# Mutating a minibinder against a COQ10 START domain protein

The target is a coenzyme Q-binding protein COQ10 START domain-containing protein from a Gammaproteobacteria bacterium.

Target sequence: MLIKKEAIVLKDRKTVFNIVNRVDLYKNFVPYCVESKIIFEEHNEMEAKLNFNLKGLTTSFTTRNTIKENEFIDMKLVDGPFKKLDGRWEFKEVDNKTIIFLTVNYEAENKIVEYTVTKSLEKITNYLVSAFVSESMK

Starting binder: QENEEEELEKIFLYFLYLVSKIYKYFKKRGNEEKFERVLKKYAKKFEKAENAEEFEDRLDELLEALSSLGFSFADLRELQ

Modelled complex:
Amino acid sequence: MLIKKEAIVLKDRKTVFNIVNRVDLYKNFVPYCVESKIIFEEHNEMEAKLNFNLKGLTTSFTTRNTIKENEFIDMKLVDGPFKKLDGRWEFKEVDNKTIIFLTVNYEAENKIVEYTVTKSLEKITNYLVSAFVSESMK
Amino acid sequence: QENEEEELEKIFLYFLYLVSKIYKYFKKRGNEEKFERVLKKYAKKFEKAENAEEFEDRLDELLEALSSLGFSFADLRELQ
Repeated sequence: MLIKKEAIVLKDRKTVFNIVNRVDLYKNFVPYCVESKIIFEEHNEMEAKLNFNLKGLTTSFTTRNTIKENEFIDMKLVDGPFKKLDGRWEFKEVDNKTIIFLTVNYEAENKIVEYTVTKSLEKITNYLVSAFVSESMK
Repeated sequence: QENEEEELEKIFLYFLYLVSKIYKYFKKRGNEEKFERVLKKYAKKFEKAENAEEFEDRLDELLEALSSLGFSFADLRELQ
């Protein structure tokens, strides 16, 4: 399943990129994120762990991120509740503004589960983009 | 920050994770097909829910239906 979102942020590309790339700060503005840590970082690669608390259910996501500074961030789920959950952020600067693109590639092990949760994942993706736009505009 | 928007985000995240975990629970026990049959009854109802309360009501109904297949809230420890 493929989800694509885009948004315009009235900030330069470097500022927006840095907000998305500072995974260790997500607990401060990403909804329901209660812990965010960079486990390992080396040049253009990073491994991060995010913990969410949802009505008493604690969940953990581990991602391996690959970046090209100010251009893209690829996030691959290394450990979590899905067969595949990959994200790619792209940043383009136009007239002192930034257009962000988020592509999410999602697979569940079961097609009925995948169908049932796809709409919720699309809505969550919208909220996530909104959170980053809002944080970038501060 | 709007309370209603926050509640919708909360329930969507809860739903996404909970359904995925319950699927793994049934698959581990060889009961995947039974889970699929119950879930199909509710998939369209989840799409039609317009607020967090309606969505939670549909989720509660799903969990009640799954209890007839042997799933219980005592098993929630295995989902975490």

Nothing here was measured: all structures and effects on binding are computed predictions.

## F12->I, E32->D and L79->V

In the starting binder, our first template, F12 lay against the target's S120, K123 and I124, E32 hydrogen-bonded to N110, and L79 had no lasting contact. Predicted binding was reduced. The mutant could not be placed reliably on the target, leaving it unclear which shortened side chain mattered.

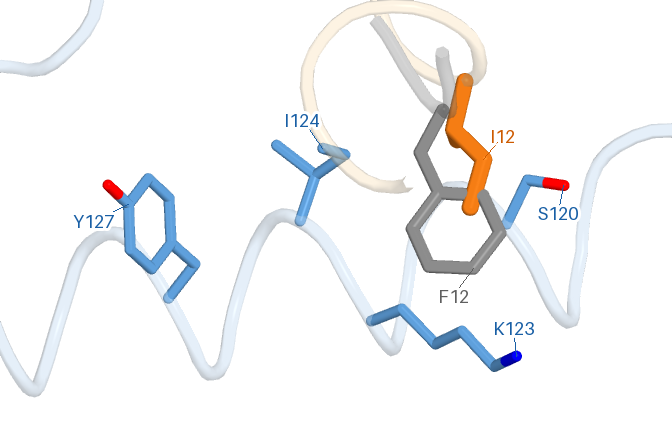
F12->I near S120, K123 and I124, with the old side chain gray, the new one orange and target residues blue. In every panel, a dashed line is a polar contact in that particular model; only those that persist from model to model count as bonds in the text.

## Y14->N and F15->Y

On the binder's first helix, Y14 touched the target's L54, K55 and L57, and F15 met T116 and V117. This mutant scored far below the template, with no trustworthy binding position. Both mutations added polarity beside hydrophobic target residues, a possible cause.

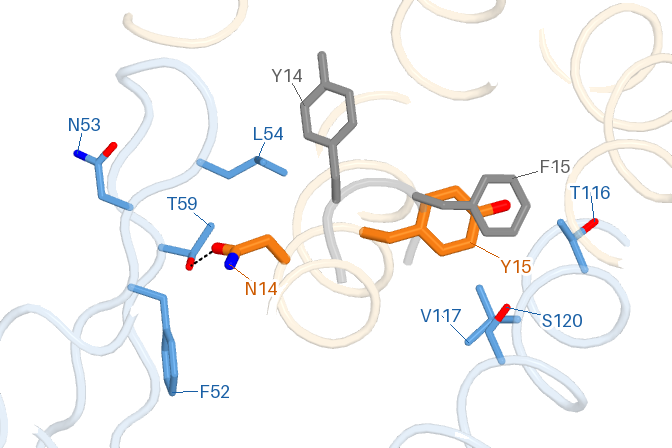
Y14->N and F15->Y with the target's L54, T116 and V117.

## E6->R and L16->D

The binder's E6 made a backbone-mediated hydrogen bond with the target's Y32, while L16 sat among F82, V117 and I124. Predicted affinity fell sharply, and the complex became uncertain. Burying aspartate among greasy side chains is costly, making it the likelier culprit.

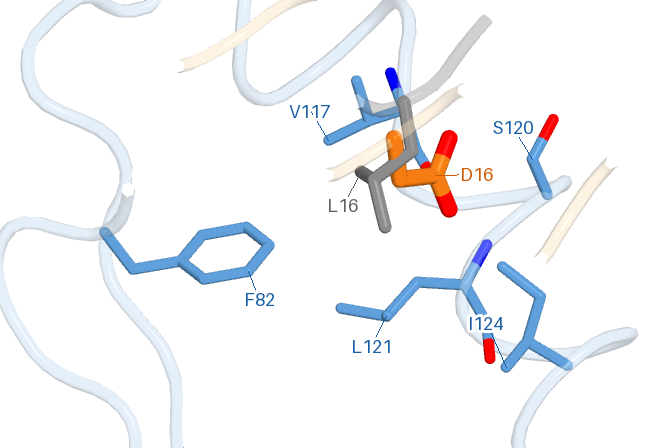
L16->D among the target's F82, V117 and I124.

## L16->V and L39->S

This mutant changed the same leucine together with L39, which reached from the binder's second helix to the target's I112, V113 and T116. It was predicted to bind much worse and had no convincing placement. Shrinking both leucines probably removed too much hydrophobic contact.

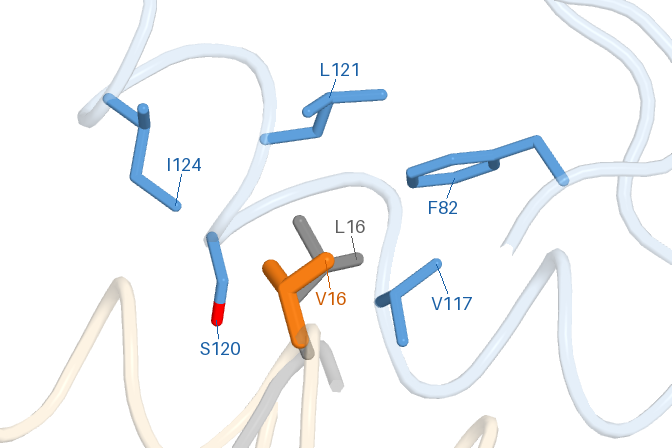
L16->V beside the target's F82, V117 and L121.

## E36->L and L79->F

The binder's E36 hydrogen-bonded to the target's N110 and touched I112; L79 lay in a loop without steady contacts. The pair was predicted to be beneficial and became the template.

L36 still met N110 and I112, although the hydrogen bonds from binder positions 32 and 36 disappeared. The binder's L13, L16 and Y17 gained the target's F52, Y106 and F61, respectively. Leucine may suit I112 better than a charge does, but F79, though still unengaged, could have contributed indirectly.

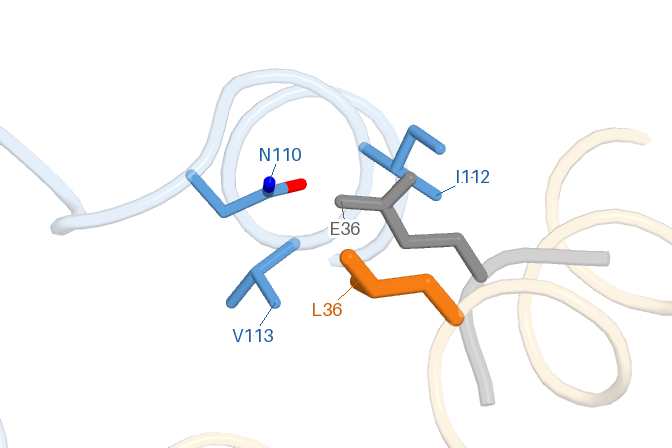
E36->L next to the target's N110 and I112.

## L16->R, L18->K and Y23->E

In the new template, L16 contacted the target's F82, Y106, V117 and I124, L18 grazed L57, and Y23 rested on E109, N110 and V113. Predicted binding was greatly reduced, and the model found no dependable arrangement. Arginine in a hydrophobic pocket and glutamate near the target's E109 were both plausible liabilities.

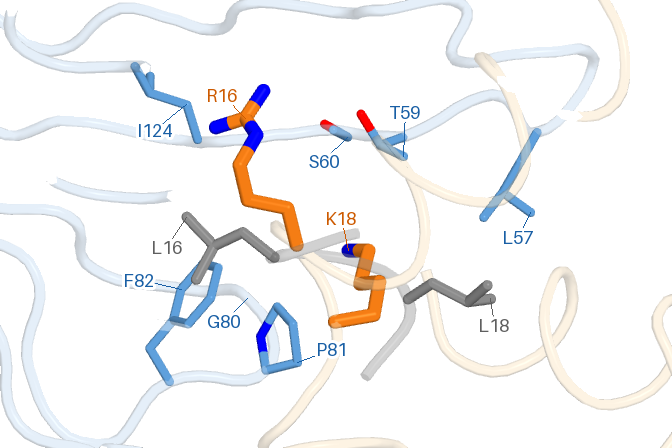
L16->R and L18->K, overlaid on the earlier design's pose, with the target's L57, F82 and I124.

## E5->D, K40->H and F46->E

The binder's E5 touched the target's Y127, K40 touched I112, and F46 only brushed T116. The combination was predicted to be strongly deleterious, leaving the binding position unresolved. These modest contacts hardly explain that, though a charge replacing F46 might have disturbed the binder's own fold.

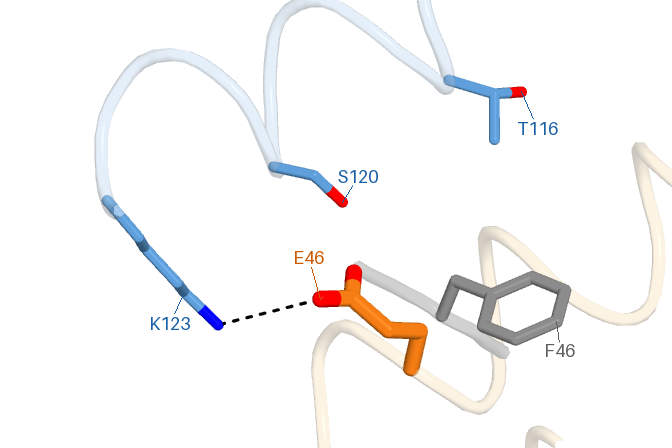
F46->E near the target's T116, S120 and K123.

## F12->E, Y14->I and S20->G

Here the binder's F12 met the target's S120, K123 and I124, Y14 met L54, K55 and L57, and S20 met P81 and F82. Predicted binding was essentially unchanged, so the template stayed.

E12 hydrogen-bonded to the target's S120 and formed a salt bridge with K123. I14 kept L54 and K55, while G20 made only glancing contacts. The new polar bonds may have offset lost packing.

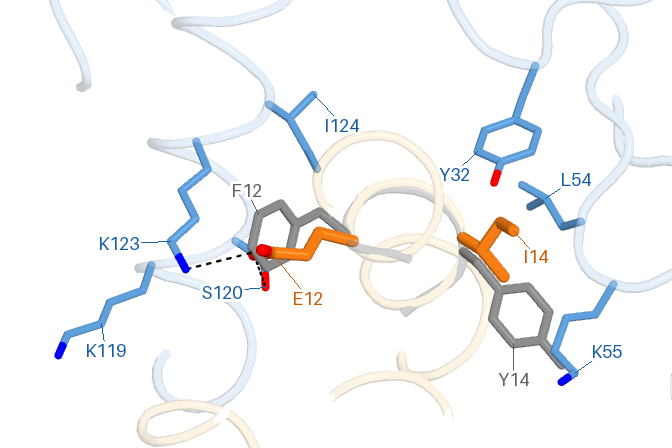
F12->E and Y14->I with the target's L54, K55, S120 and K123.

## Y17->L and L39->V

The binder's Y17 spanned the target's L54, L57, T59, F61 and P81, and L39 covered I112, V113 and T116. The mutant scored below the template. L17 retained only T59, and V39 only T116, suggesting that hydrophobic character without reach was insufficient.

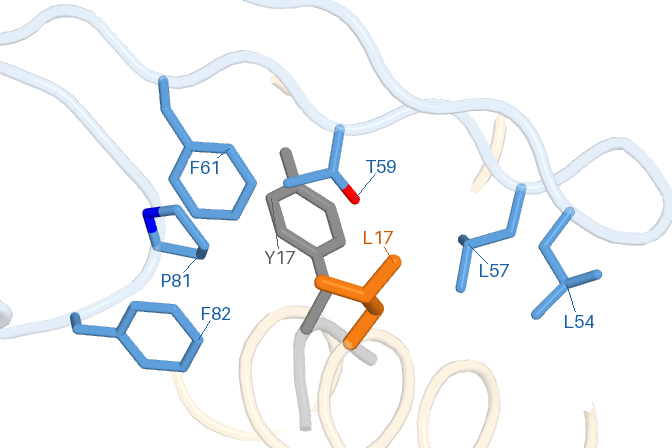
Y17->L facing the target's L54, L57, T59 and P81.

## E9->D, L13->P and K24->A

Along the binder's first helix, E9 contacted the target's Y127, L13 contacted F52, L54 and I124, and K24 contacted P81. Predicted affinity fell steeply. D9 kept Y127, but P13 held only I124, and A24 lost its partner. Proline interrupts a helix's backbone hydrogen bonds, so it was the leading suspect.

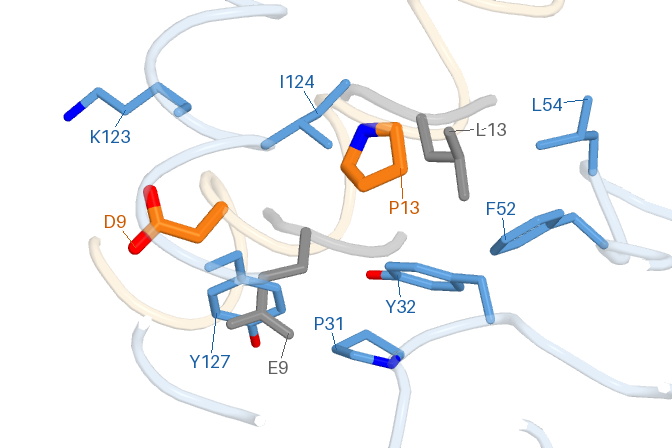
L13->P and E9->D with the target's F52, L54, I124 and Y127.

## E5->A and F35->W

The binder's E5 leaned on the target's Y127, while F35 just reached V113. This pair was predicted to bind far worse, with no reliable complex. The contacts offer little explanation; tryptophan may have crowded the binder's helices.

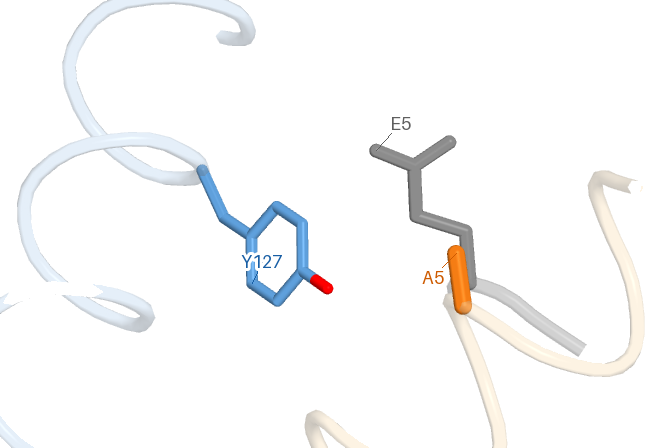
E5->A beside the target's Y127.

## L16->F and E47->R

The binder's L16 occupied the pocket lined by the target's F82, Y106, V117 and I124, and E47 hydrogen-bonded to Y115. Predicted affinity rose, and both mutations entered the template.

F16 kept the leucine's partners and also reached the target's L85 and L121. R47 lay against Y115, hydrogen-bonded to its backbone and made a backbone-mediated bond with K119. A fuller pocket is an appealing explanation, though arginine may share the credit.

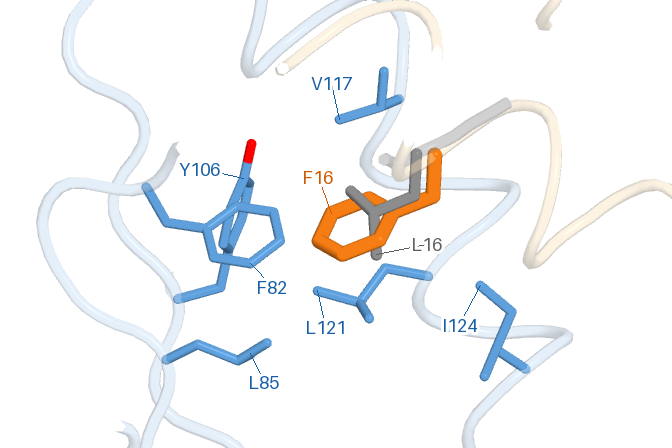
L16->F among the target's F82, L85, Y106, V117 and L121.

## E9->I, A43->Y and F46->L

Before these mutations, the binder's E9 touched the target's Y127, A43 touched Y115 and T116, and F46 skimmed T116. The mutant scored above the template and replaced it.

I9 extended across the target's K123, I124 and Y127, whereas Y43 touched only T116 and L46 had no persistent contact. Despite some lost packing elsewhere, isoleucine against this largely nonpolar surface may account for the gain.

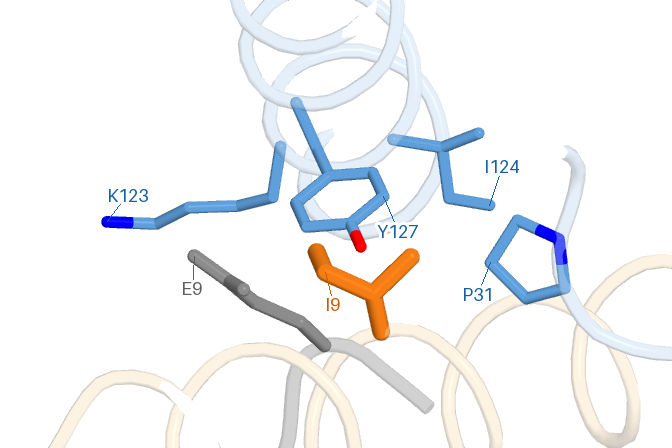
E9->I against the target's K123, I124 and Y127.

## K10->I and Y17->M

The binder's K10 rested on the target's P31 and Y32. Y17 covered L54, L57, T59, F61 and P81 and hydrogen-bonded to T59. Together the mutations were predicted to be highly deleterious.

I10 shifted to the target's Y32 and L54, and M17 kept just L57 and T59, without the hydrogen bond. Losing tyrosine's broad ring and hydroxyl probably contributed.

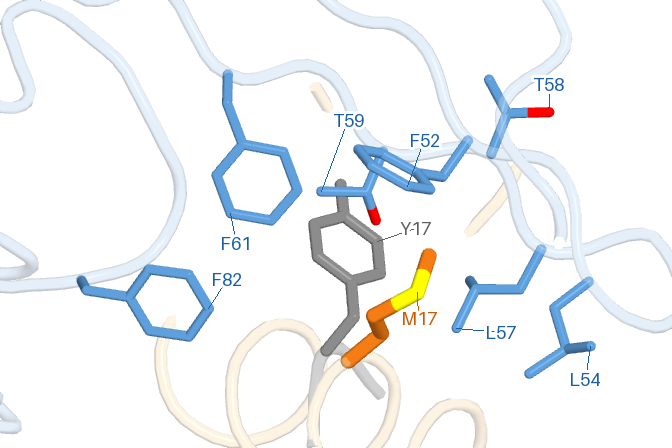
Y17->M with the target's L54, L57, T59 and F61.

## L13->M and Y43->A

By now the binder's L13 contacted the target's P31 and I124, while Y43, here returned to alanine, contacted T116. Predicted binding improved, making this the template.

M13 added the target's Y32, and A43 regained Y115. Nearby, the binder's L36 recovered I112, and R47 settled against Y115 and K119. Flexible methionine may have fitted better, or removing tyrosine may have let the second helix sit closer.

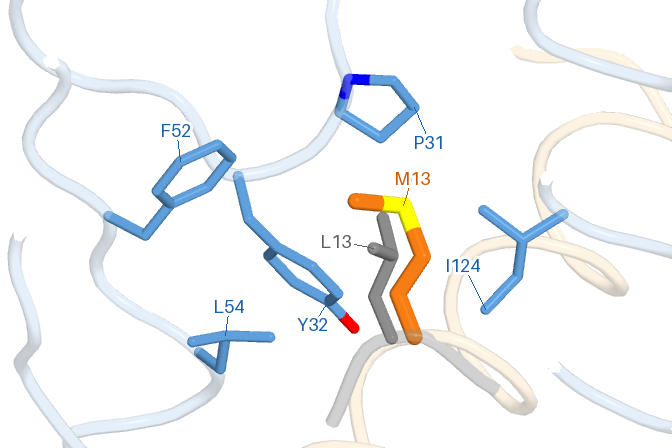
L13->M near the target's P31, Y32 and I124.

## Y17->L and R47->Q

The binder's Y17 lay across the target's L54, L57, T59 and P81 and hydrogen-bonded to the T58 backbone. R47 touched Y115 and K119, bonding to T118 and the Y115 backbone. This mutant was predicted to bind worse.

L17 retained only the target's L54 and T59, while Q47 kept the Y115 bond but lost T118. Both losses could have mattered.

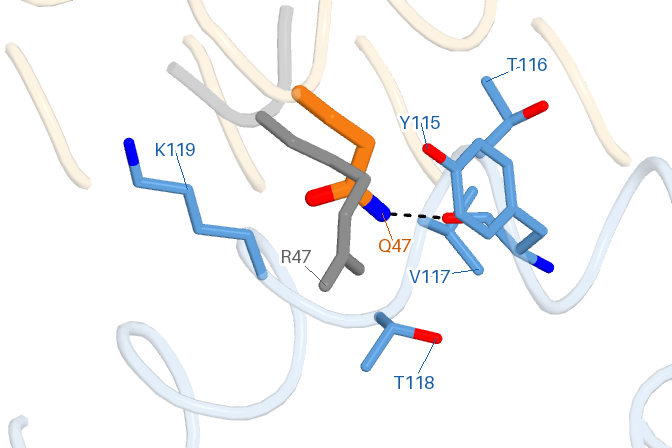
R47->Q alongside the target's Y115, T118 and K119.

## K10->R and F16->L

The binder's K10 touched the target's P31 and Y32, with a backbone-mediated bond to Y32, and F16 contacted F82, L85, Y106, V117 and L121. Predicted affinity fell, and the template was retained.

R10 traded the target's P31 for K55 and lost the bond. L16 no longer reached L85 or L121, supporting the idea that this pocket prefers phenylalanine, although the mutation was never tested alone.

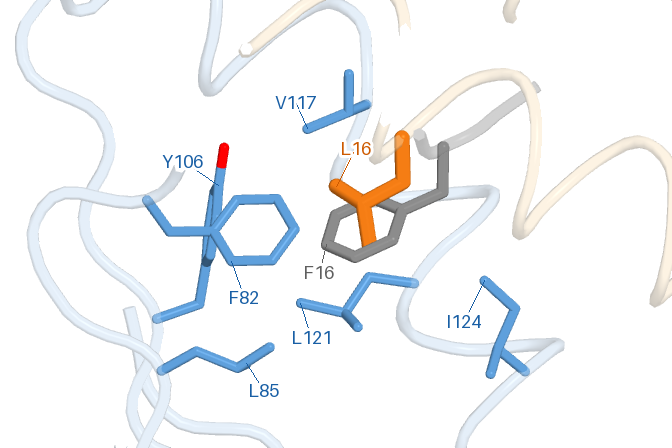
F16->L among the target's F82, L85, Y106 and L121.

## What the predictions favor

The best design came from the L13->M and Y43->A mutant. It carried E9->I, L13->M, L16->F, E36->L, F46->L, E47->R and L79->F, had a confidently modelled interface, and was predicted to bind far better than the start.

Final binder: QENEEEELIKIFMYFFYLVSKIYKYFKKRGNEEKFLRVLKKYAKKLRKAENAEEFEDRLDELLEALSSLGFSFADLREFQ

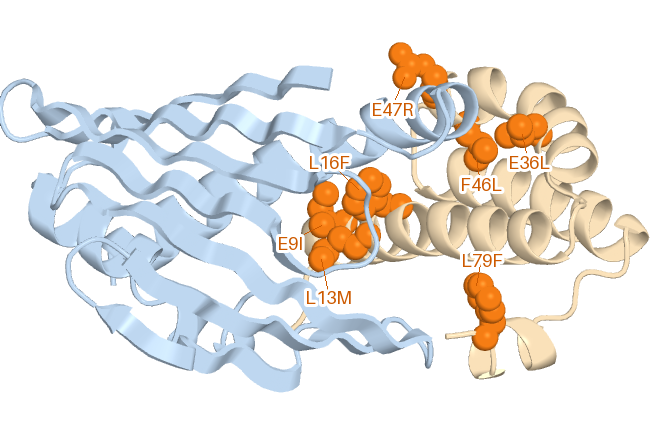
The final complex, with the target pale blue, the binder pale orange and side chains differing from the start as orange spheres.

Since mutations always came in groups, individual preferences remain inferences. The predictions favor a large hydrophobic side chain at binder position 16, with phenylalanine reaching the target's L85 and L121, and tyrosine at 17 to span L54, L57, T59 and P81. On the same helix, they favor I9 against the target's I124 and Y127, and M13 against P31 and Y32.

On the binder's second helix, the predictions favor leucines at 36 and 39 around the target's I112, alanine at 43, and arginine at 47 for hydrogen bonds to Y115 and T118. Binder position 12 appears more tolerant, accepting glutamate beside the target's K123.

The changes to avoid, on these predictions, are charged or smaller residues at binder position 16, loss of Y17, shortening of L39 and proline within the first helix. Both replacements of K10 also appeared in lower-scoring mutants, so the predictions favor keeping that lysine.